Substitutions in a nanobody against a Pseudomonas serralysin C-terminal domain protein

The target is a Pseudomonas protein containing a peptidase M10 serralysin C-terminal domain, and the sequence used here may be just one domain of it. The binder is a nanobody (VHH) of 126 residues. All structures and binding effects below come from computation, and none from measurement.

Target sequence: MLHGGDGEDSLNGGNGHDLLDGGAGLDWLSGGPGRDTFLFSAVADSTPDAADWIVDFVSGQDTIDLTGITGGAGLHFVETFSGRAGEAMLGYDLQVDFSGDGLVDFRVYTVGQAAVTDIVA

Starting nanobody: EVQLLESGGGLVQAGDSLRLSCAASGRTLSDYVVGWFRQAPGKEREFVAAIFVRVGVTYYADSVKGRFTISRDNAKNTVYLQMNSLKPEDTAIYYCAALDIRTGGPLFPEESYQYWGQGTQVTVSS

Predicted structure:
Amino acid sequence: MLHGGDGEDSLNGGNGHDLLDGGAGLDWLSGGPGRDTFLFSAVADSTPDAADWIVDFVSGQDTIDLTGITGGAGLHFVETFSGRAGEAMLGYDLQVDFSGDGLVDFRVYTVGQAAVTDIVA
Amino acid sequence: EVQLLESGGGLVQAGDSLRLSCAASGRTLSDYVVGWFRQAPGKEREFVAAIFVRVGVTYYADSVKGRFTISRDNAKNTVYLQMNSLKPEDTAIYYCAALDIRTGGPLFPEESYQYWGQGTQVTVSS
């Protein structure tokens, strides 16, 4: 497991199945080859103004794990936010409205577009 | 605002090498993805290569993998495209472009990039 802590961090998992937790602040996350998990345990870990980049995401292999935020309650994937907490939009980034105010408060960019099935919440 | 200036283009023979430079002013490139695109006569502009300047992670179009290398020099605020084993089909105007990491977006479509240089001509004769 790689853990960046506070501030801007650069994490590279290398070969194998890695678990990466950038912590707070804008982080640069590379899982490398293998099935890797990108862990976000607080909304502040990846805010819209300081969003993390997963620079080598592979759909169907890698996972974005938000269970530390959601407690396993899941997300409701939508095309537009309606103001209900737990709504998410997925495209070239993952955007989530955890607070329910209709505005994104959690964002992660991926190079390699993620599918809904890659996200564990 | 970042301003980009390409240089290093020219006329070469097939099999030769060239190195293009993309020098930036106004802001450091460390918070950008820098991409190289090219436009051949009569064709649409296409993705060539990109680099996350801060961390050095690189991406290449299939047509150039193994022949082209994108790199950076942080001290000079410059990104390079080393083009080896050039072929006539590499003939194009080459553009560098910058994508602000805080805006985000997919790396391969040209529409994701906010800042563009004016281009440098590369001509490869057979």
């Amino acid at each position: 497991m790689l853990h960046g802590g506070d501030g801007e961090d650069s994490l590279n998992g290398g070969n194998g199945h890695d678990l990466l937790d950038g912590g707070a602040g804008l982080d640069w996350l590379s899982g490398g080859p293998g099935r890797d998990t990108f862990l976000f345990s607080a909304v502040a870990d990846s805010t819209p103004d300081a969003a993390d980049w997963i620079v080598d995401f592979v759909s169907g292999q890698d996972t974005i794990d938000l269970t530390g935020i959601t407690g396993g309650a899941g997300l409701h994937f939508v095309e537009t936010f309606s103001g209900r907490a737990g709504e998410a939009m997925l495209g070239y980034d993952l955007q989530v409205d955890f607070s329910g105010d209709g505005l994104v408060d959690f964002r992660v960019y991926t190079v390699g577009q993620a599918a809904v099935t890659d996200i564990v919440a | 605002e970042v301003q980009l200036l390409e240089s290093g283009g020219g006329l070469v023979q097939a099999g030769d090498s060239l190195r293009l430079s993309c020098a930036a002013s106004g802001r450091t490139l460390s918070d950008y993805v820098v991409g190289w695109f090219r436009q051949a006569p009569g064709k649409e502009r296409e993705f060539v290569a990109a680099i996350f300047v801060r961390v050095g992670v690189t991406y290449y179009a299939d047509s150039v993998k193994g022949r082209f290398t994108i790199s950076r020099d942080n001290a000079k605020n410059t990104v390079y495209l080393q083009m080896n084993s050039l072929k006539p089909e590499d003939t194009a105007i080459y553009y560098c472009a910058a994508l602000d990491i805080r805006t985000g977006g997919p790396l391969f479509p040209e529409e994701s990039y906010q800042y563009w240089g004016q281009g440098t001509q590369v001509t490869v004769s057979s």

Residues are numbered sequentially along each chain, not by an antibody scheme. The site on the target is largely aromatic and aliphatic, with S10, W28 and Y109 in strands and E8, W53, V55, Y92 and V111 in loops. The starting nanobody meets it with CDR2 and CDR3. Each mutant carries one substitution and is compared with the reference, the best design up to that point, which at first is the starting nanobody.

1. P106Y. Binder P106, in CDR3, rests against target Y92. With tyrosine here, predicted affinity decreases, and the reference stays. The mutant has no reliably modelled binding position, so its contacts cannot be read. Two tyrosines could in principle stack, but the larger side chain may not fit this part of the loop.

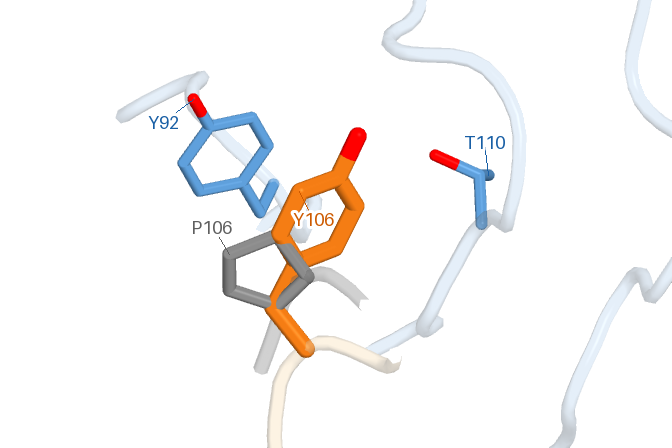
P106Y beside target Y92 and T110, with the old side chain in gray, the new one in orange and target residues in blue. The close-ups each come from a single predicted structure, whose polar contacts are dashed; only those that persist from model to model count as bonds in the text.

2. P109T. Binder P109, also in CDR3, has no lasting contact with the target. Predicted affinity increases, and this mutant becomes the reference. The threonine makes no consistent contact either, so the contacts do not explain the gain. Removing the proline ring frees the backbone and restores an amide NH, which may help CDR3 settle into its bound shape.

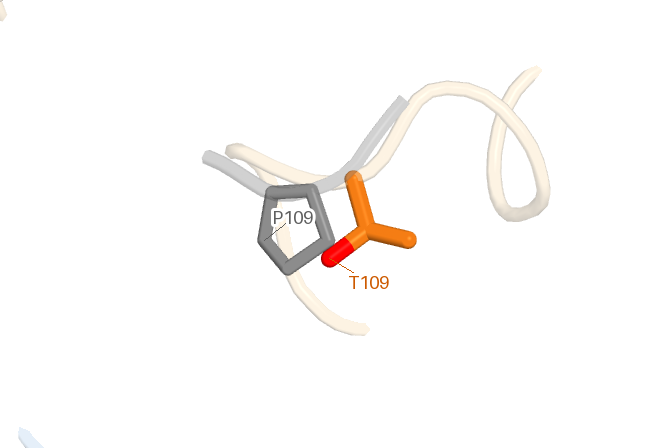
P109T, with no target residue near enough to be drawn.

3. V55I. Binder V55, in CDR2, lies against the indole ring of target W28. The substitution increases predicted affinity and is carried forward along with P109T. Isoleucine keeps the contact with W28. It is β-branched and nonpolar like valine, and its extra carbon probably covers the ring a little more fully.

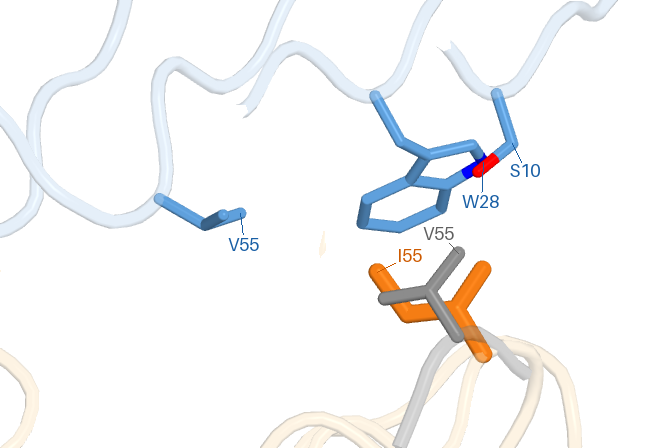
V55I with target S10, W28 and V55.

4. R54D. Binder R54, in CDR2, forms a salt bridge with target E8 and leans on target W28. Predicted affinity decreases sharply, and arginine is retained. The aspartate only grazes W28, and the salt bridge is gone. The likely cost is twofold: a negative charge replaces the partner of an acidic residue, and the short side chain cannot lie along the indole as arginine does.

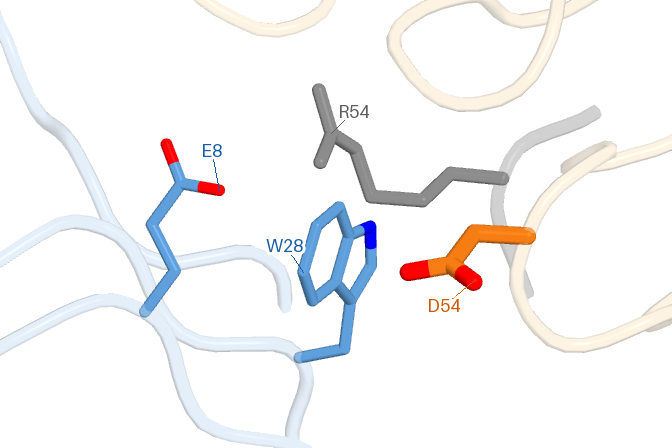
R54D with target E8 and W28.

5. T103E. Binder T103, in CDR3, hydrogen bonds through its backbone to target Y109. Predicted affinity is essentially unchanged, so the reference keeps threonine. The glutamate makes the same bond. A main-chain interaction need not depend on the side chain, which probably explains why a longer, charged residue is tolerated without adding anything.

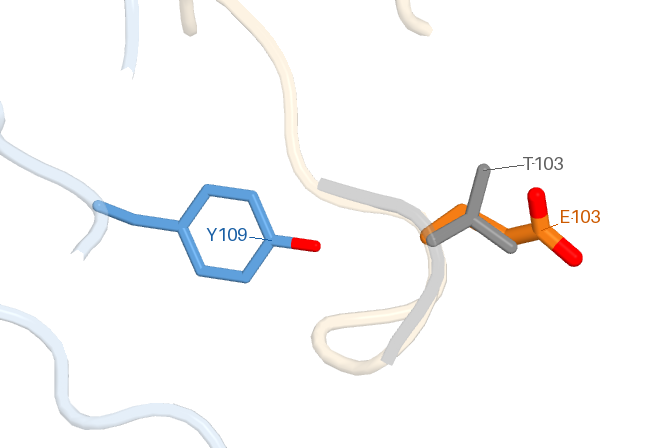
T103E with target Y109.

6. L107F. In the reference, binder L107 of CDR3 nestles against target W53 and V111. Phenylalanine brings a large decrease in predicted affinity and is not kept. The model no longer places the nanobody with confidence. Both side chains are hydrophobic, so the problem is more likely shape: a broad, rigid ring may not fit where the branched leucine does.

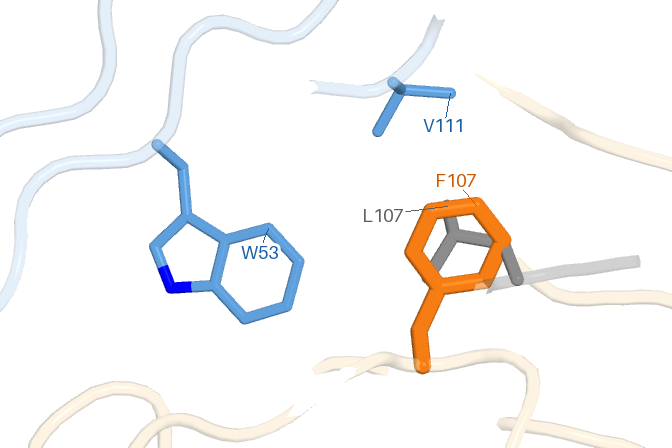
L107F with target W53 and V111.

7. I55W. Binder I55, introduced in mutant 3, contacts target W28. Predicted affinity decreases steeply, and isoleucine stays. No dependable bound arrangement emerges for the mutant. The gain from valine to isoleucine does not extend to a much larger residue, which suggests that the space beside W28 is limited.

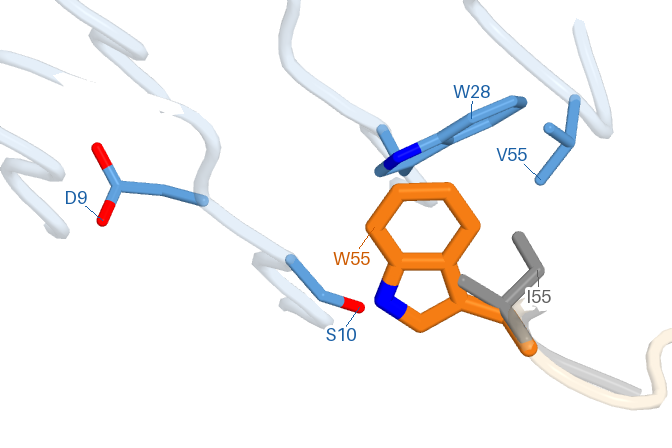
I55W, laid onto the earlier design's pose, with target D9, S10, W28 and V55.

8. Y59F. Binder Y59, in CDR2, hydrogen bonds to the backbone of target V55 and touches target V111. The result is a decrease in predicted affinity, and tyrosine is retained. Phenylalanine still reaches V111 but lacks the hydroxyl for the hydrogen bond. Binder R54 also shifts, losing its contact with target W28 and lying closer against target E8. Since the hydroxyl is the only chemical difference, its bond probably both contributes directly and helps position CDR2.

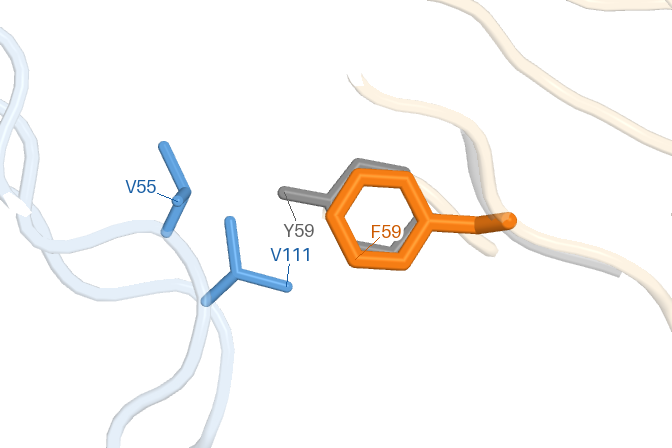
Y59F with target V55 and V111.

9. G104D. Binder G104, in CDR3, only brushes target W53 and Y109. With aspartate, predicted affinity decreases greatly, and the reference is unchanged. The modelled complex is too uncertain to give contacts. A glycine with so little contact can still matter: the loop may pass too close to these rings to admit a charged side chain, or may need backbone angles that suit glycine.

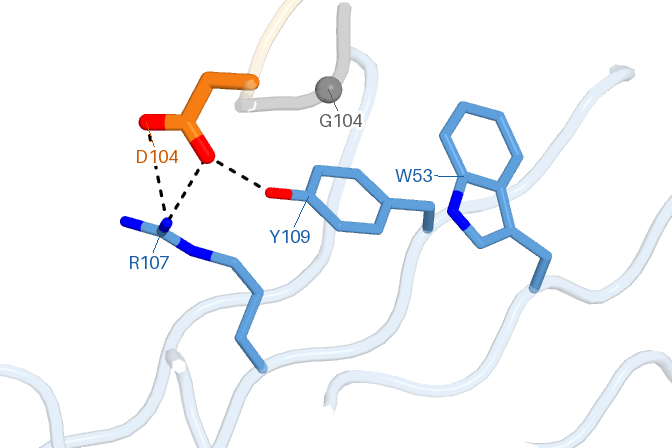
G104D with target W53, R107 and Y109.

10. G105W. The next binder residue, G105, also makes only glancing contact with target W53 and Y109. Here the decrease in predicted affinity is large, and glycine stays. The tryptophan does find partners, lying against target Y92, D93 and Y109. However, binder T103 loses its backbone bond to target Y109, binder L107 leaves target W53, and binder R54 leaves target W28. The bulky ring appears to gain its own contacts by displacing more valuable ones in both loops.

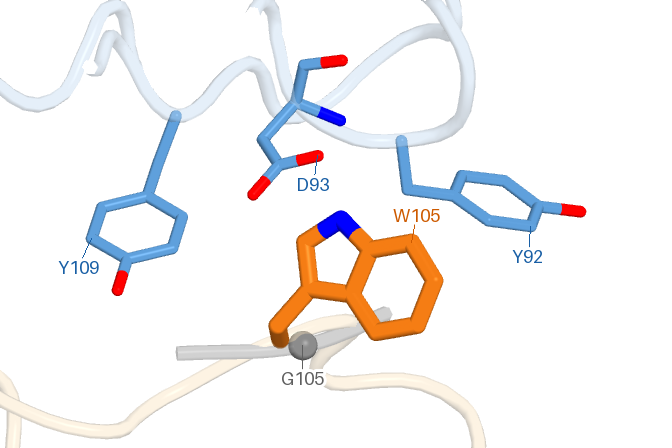
G105W with target Y92, D93 and Y109.

11. F52H. Binder F52, in CDR2, sits among target W28, W53, V55 and V111. Histidine decreases predicted affinity severely and is dropped. The mutant's placement on the target is unresolved. Although histidine is aromatic, it is smaller and more polar than phenylalanine, so it probably fills this hydrophobic patch poorly and leaves its ring nitrogens without good partners.

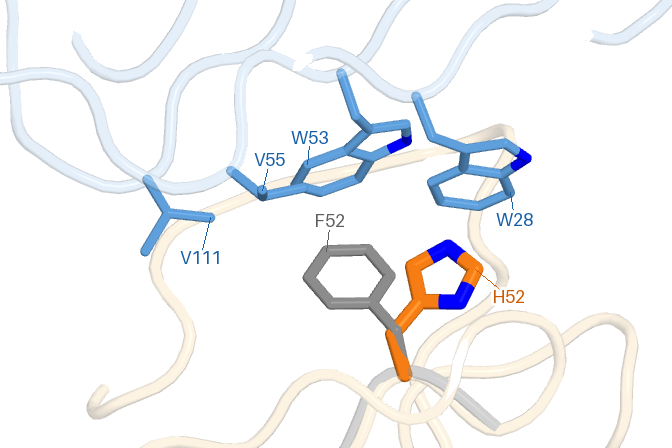
F52H, laid onto the earlier design's pose, with target W28, W53, V55 and V111.

12. L107G. Binder L107, which contacts target W53 and V111, is now replaced by glycine. Predicted affinity decreases by a wide margin, so leucine remains. The model again fails to settle on a trustworthy complex. Removing the side chain presumably leaves a gap and loosens the loop. Taken with L107F, this suggests that the position needs a nonpolar side chain close to leucine in size and shape.

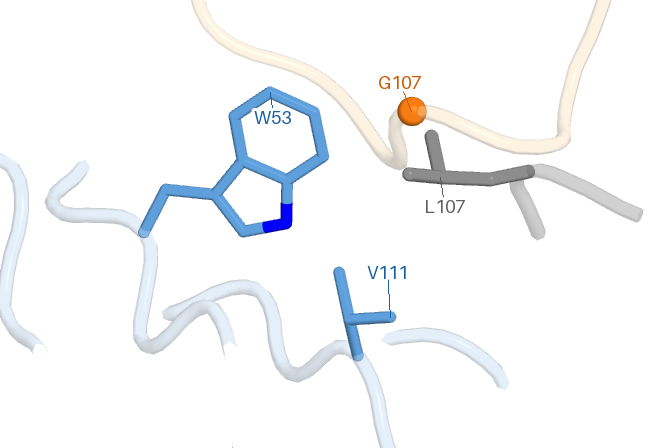
L107G with target W53 and V111.

13. I101M. Binder I101, in CDR3, touches target L26 and W28, and its backbone hydrogen bonds to target W53. Predicted affinity decreases strongly, and isoleucine is kept. Methionine preserves the backbone bond and the W28 contact but trades L26 for W53. Binder D31 also comes close to target E8, bringing like charges together. That repulsion and the loss of a rigid, branched side chain may both contribute, though the contacts alone hardly account for so large a change.

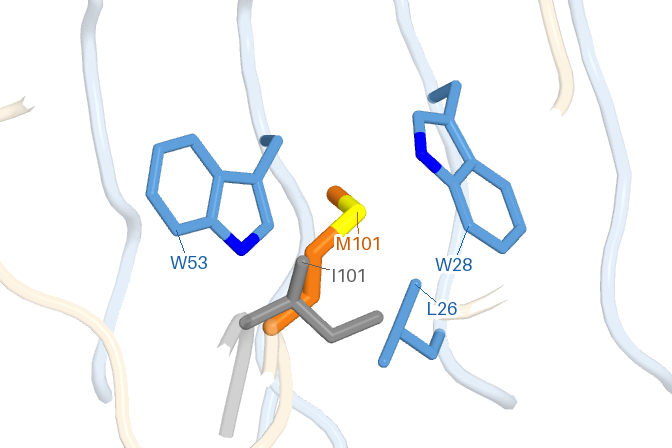
I101M with target L26, W28 and W53.

14. I55T. Binder I55, against target W28, is exchanged for another β-branched residue. A large decrease in predicted affinity follows, and the reference stands. No credible binding geometry is found. Threonine is about the size of the valine in the starting design, so its hydroxyl is a likelier cause than its size. The substitutions at this position together point to a medium-sized, nonpolar side chain.

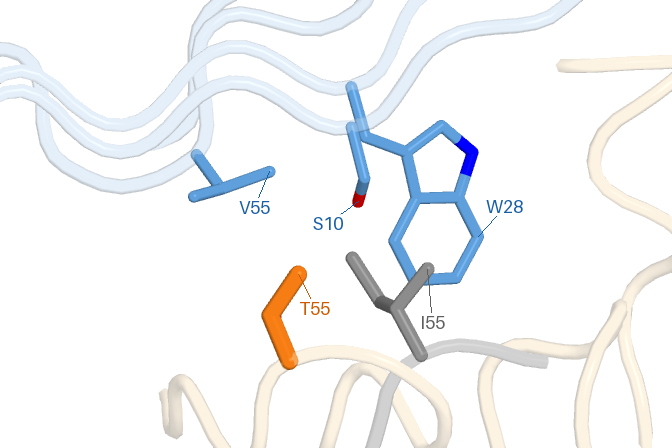
I55T with target S10, W28 and V55.

15. P106G. Binder P106, which rests on target Y92, is replaced by glycine. Predicted affinity increases, and the mutant becomes the reference. Glycine itself hardly reaches Y92, but its neighbors gain contacts: binder F108 now meets target V111, and binder T109 hydrogen bonds to target Y92. In CDR2, R54 loses its contact with target W28, and V57 its contact with target V55. A small, flexible residue probably lets CDR3 reseat itself, whereas the bulky tyrosine of mutant 1 may obstruct it. The new hydrogen bond involves the threonine introduced in mutant 2, which had no stable partner at the time.

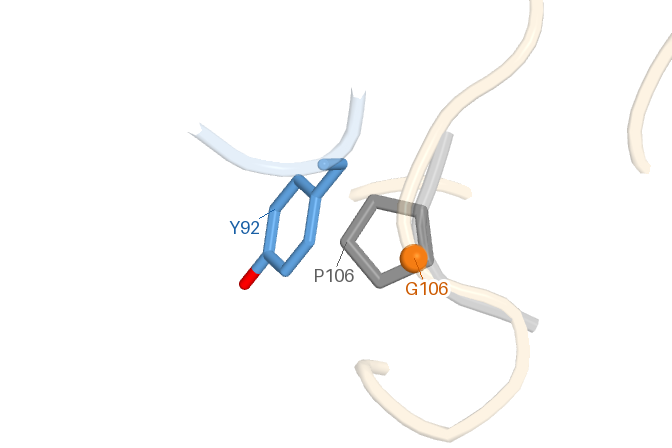
P106G with target Y92.

The best design overall is mutant 15, which combines V55I, P106G and P109T. Its predicted affinity is far higher than that of the starting nanobody, and its interface is modelled with moderate confidence.

Final nanobody: EVQLLESGGGLVQAGDSLRLSCAASGRTLSDYVVGWFRQAPGKEREFVAAIFVRIGVTYYADSVKGRFTISRDNAKNTVYLQMNSLKPEDTAIYYCAALDIRTGGGLFTEESYQYWGQGTQVTVSS

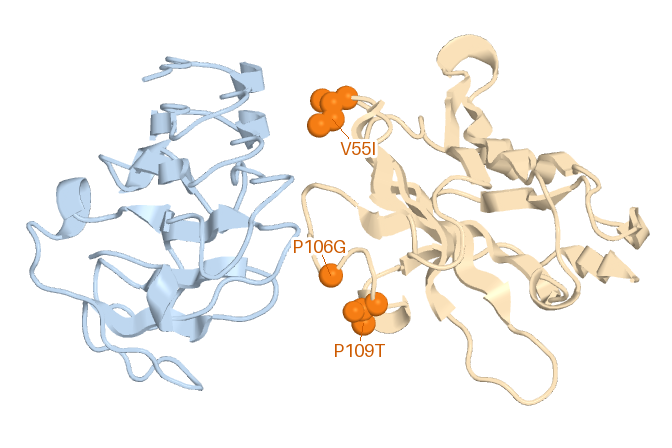
The whole final complex, with the target in pale blue, the binder in pale orange and the side chains that differ from the start as orange spheres.

The predictions favor a binder that fits closely to the hydrophobic surface formed by target W28, W53, V55 and V111. On the nanobody, that means a nonpolar aromatic ring at F52, medium-sized branched aliphatic side chains at I55 and I101, and leucine at 107, with F108 adding contact to target V111. Around this core, the favored polar features are a positive charge at binder R54 facing target E8, the binder Y59 hydroxyl bonded to the target V55 backbone, and binder T109 bonded to target Y92. The CDR3 backbone bonds to target W53 from I101 and to target Y109 from R102 and T103, and position 103 accepts either threonine or glutamate. Glycine is favored at binder positions 104 to 106, probably because the loop needs room and flexibility there.

The predictions disfavor an acidic residue at binder position 54 or 104, a polar one at 52 or 55, and larger aromatic rings at 55, 105, 106 or 107. They also argue against removing the side chain at 107 or the hydroxyl at 59, placing methionine at 101, and keeping proline at 106 or 109.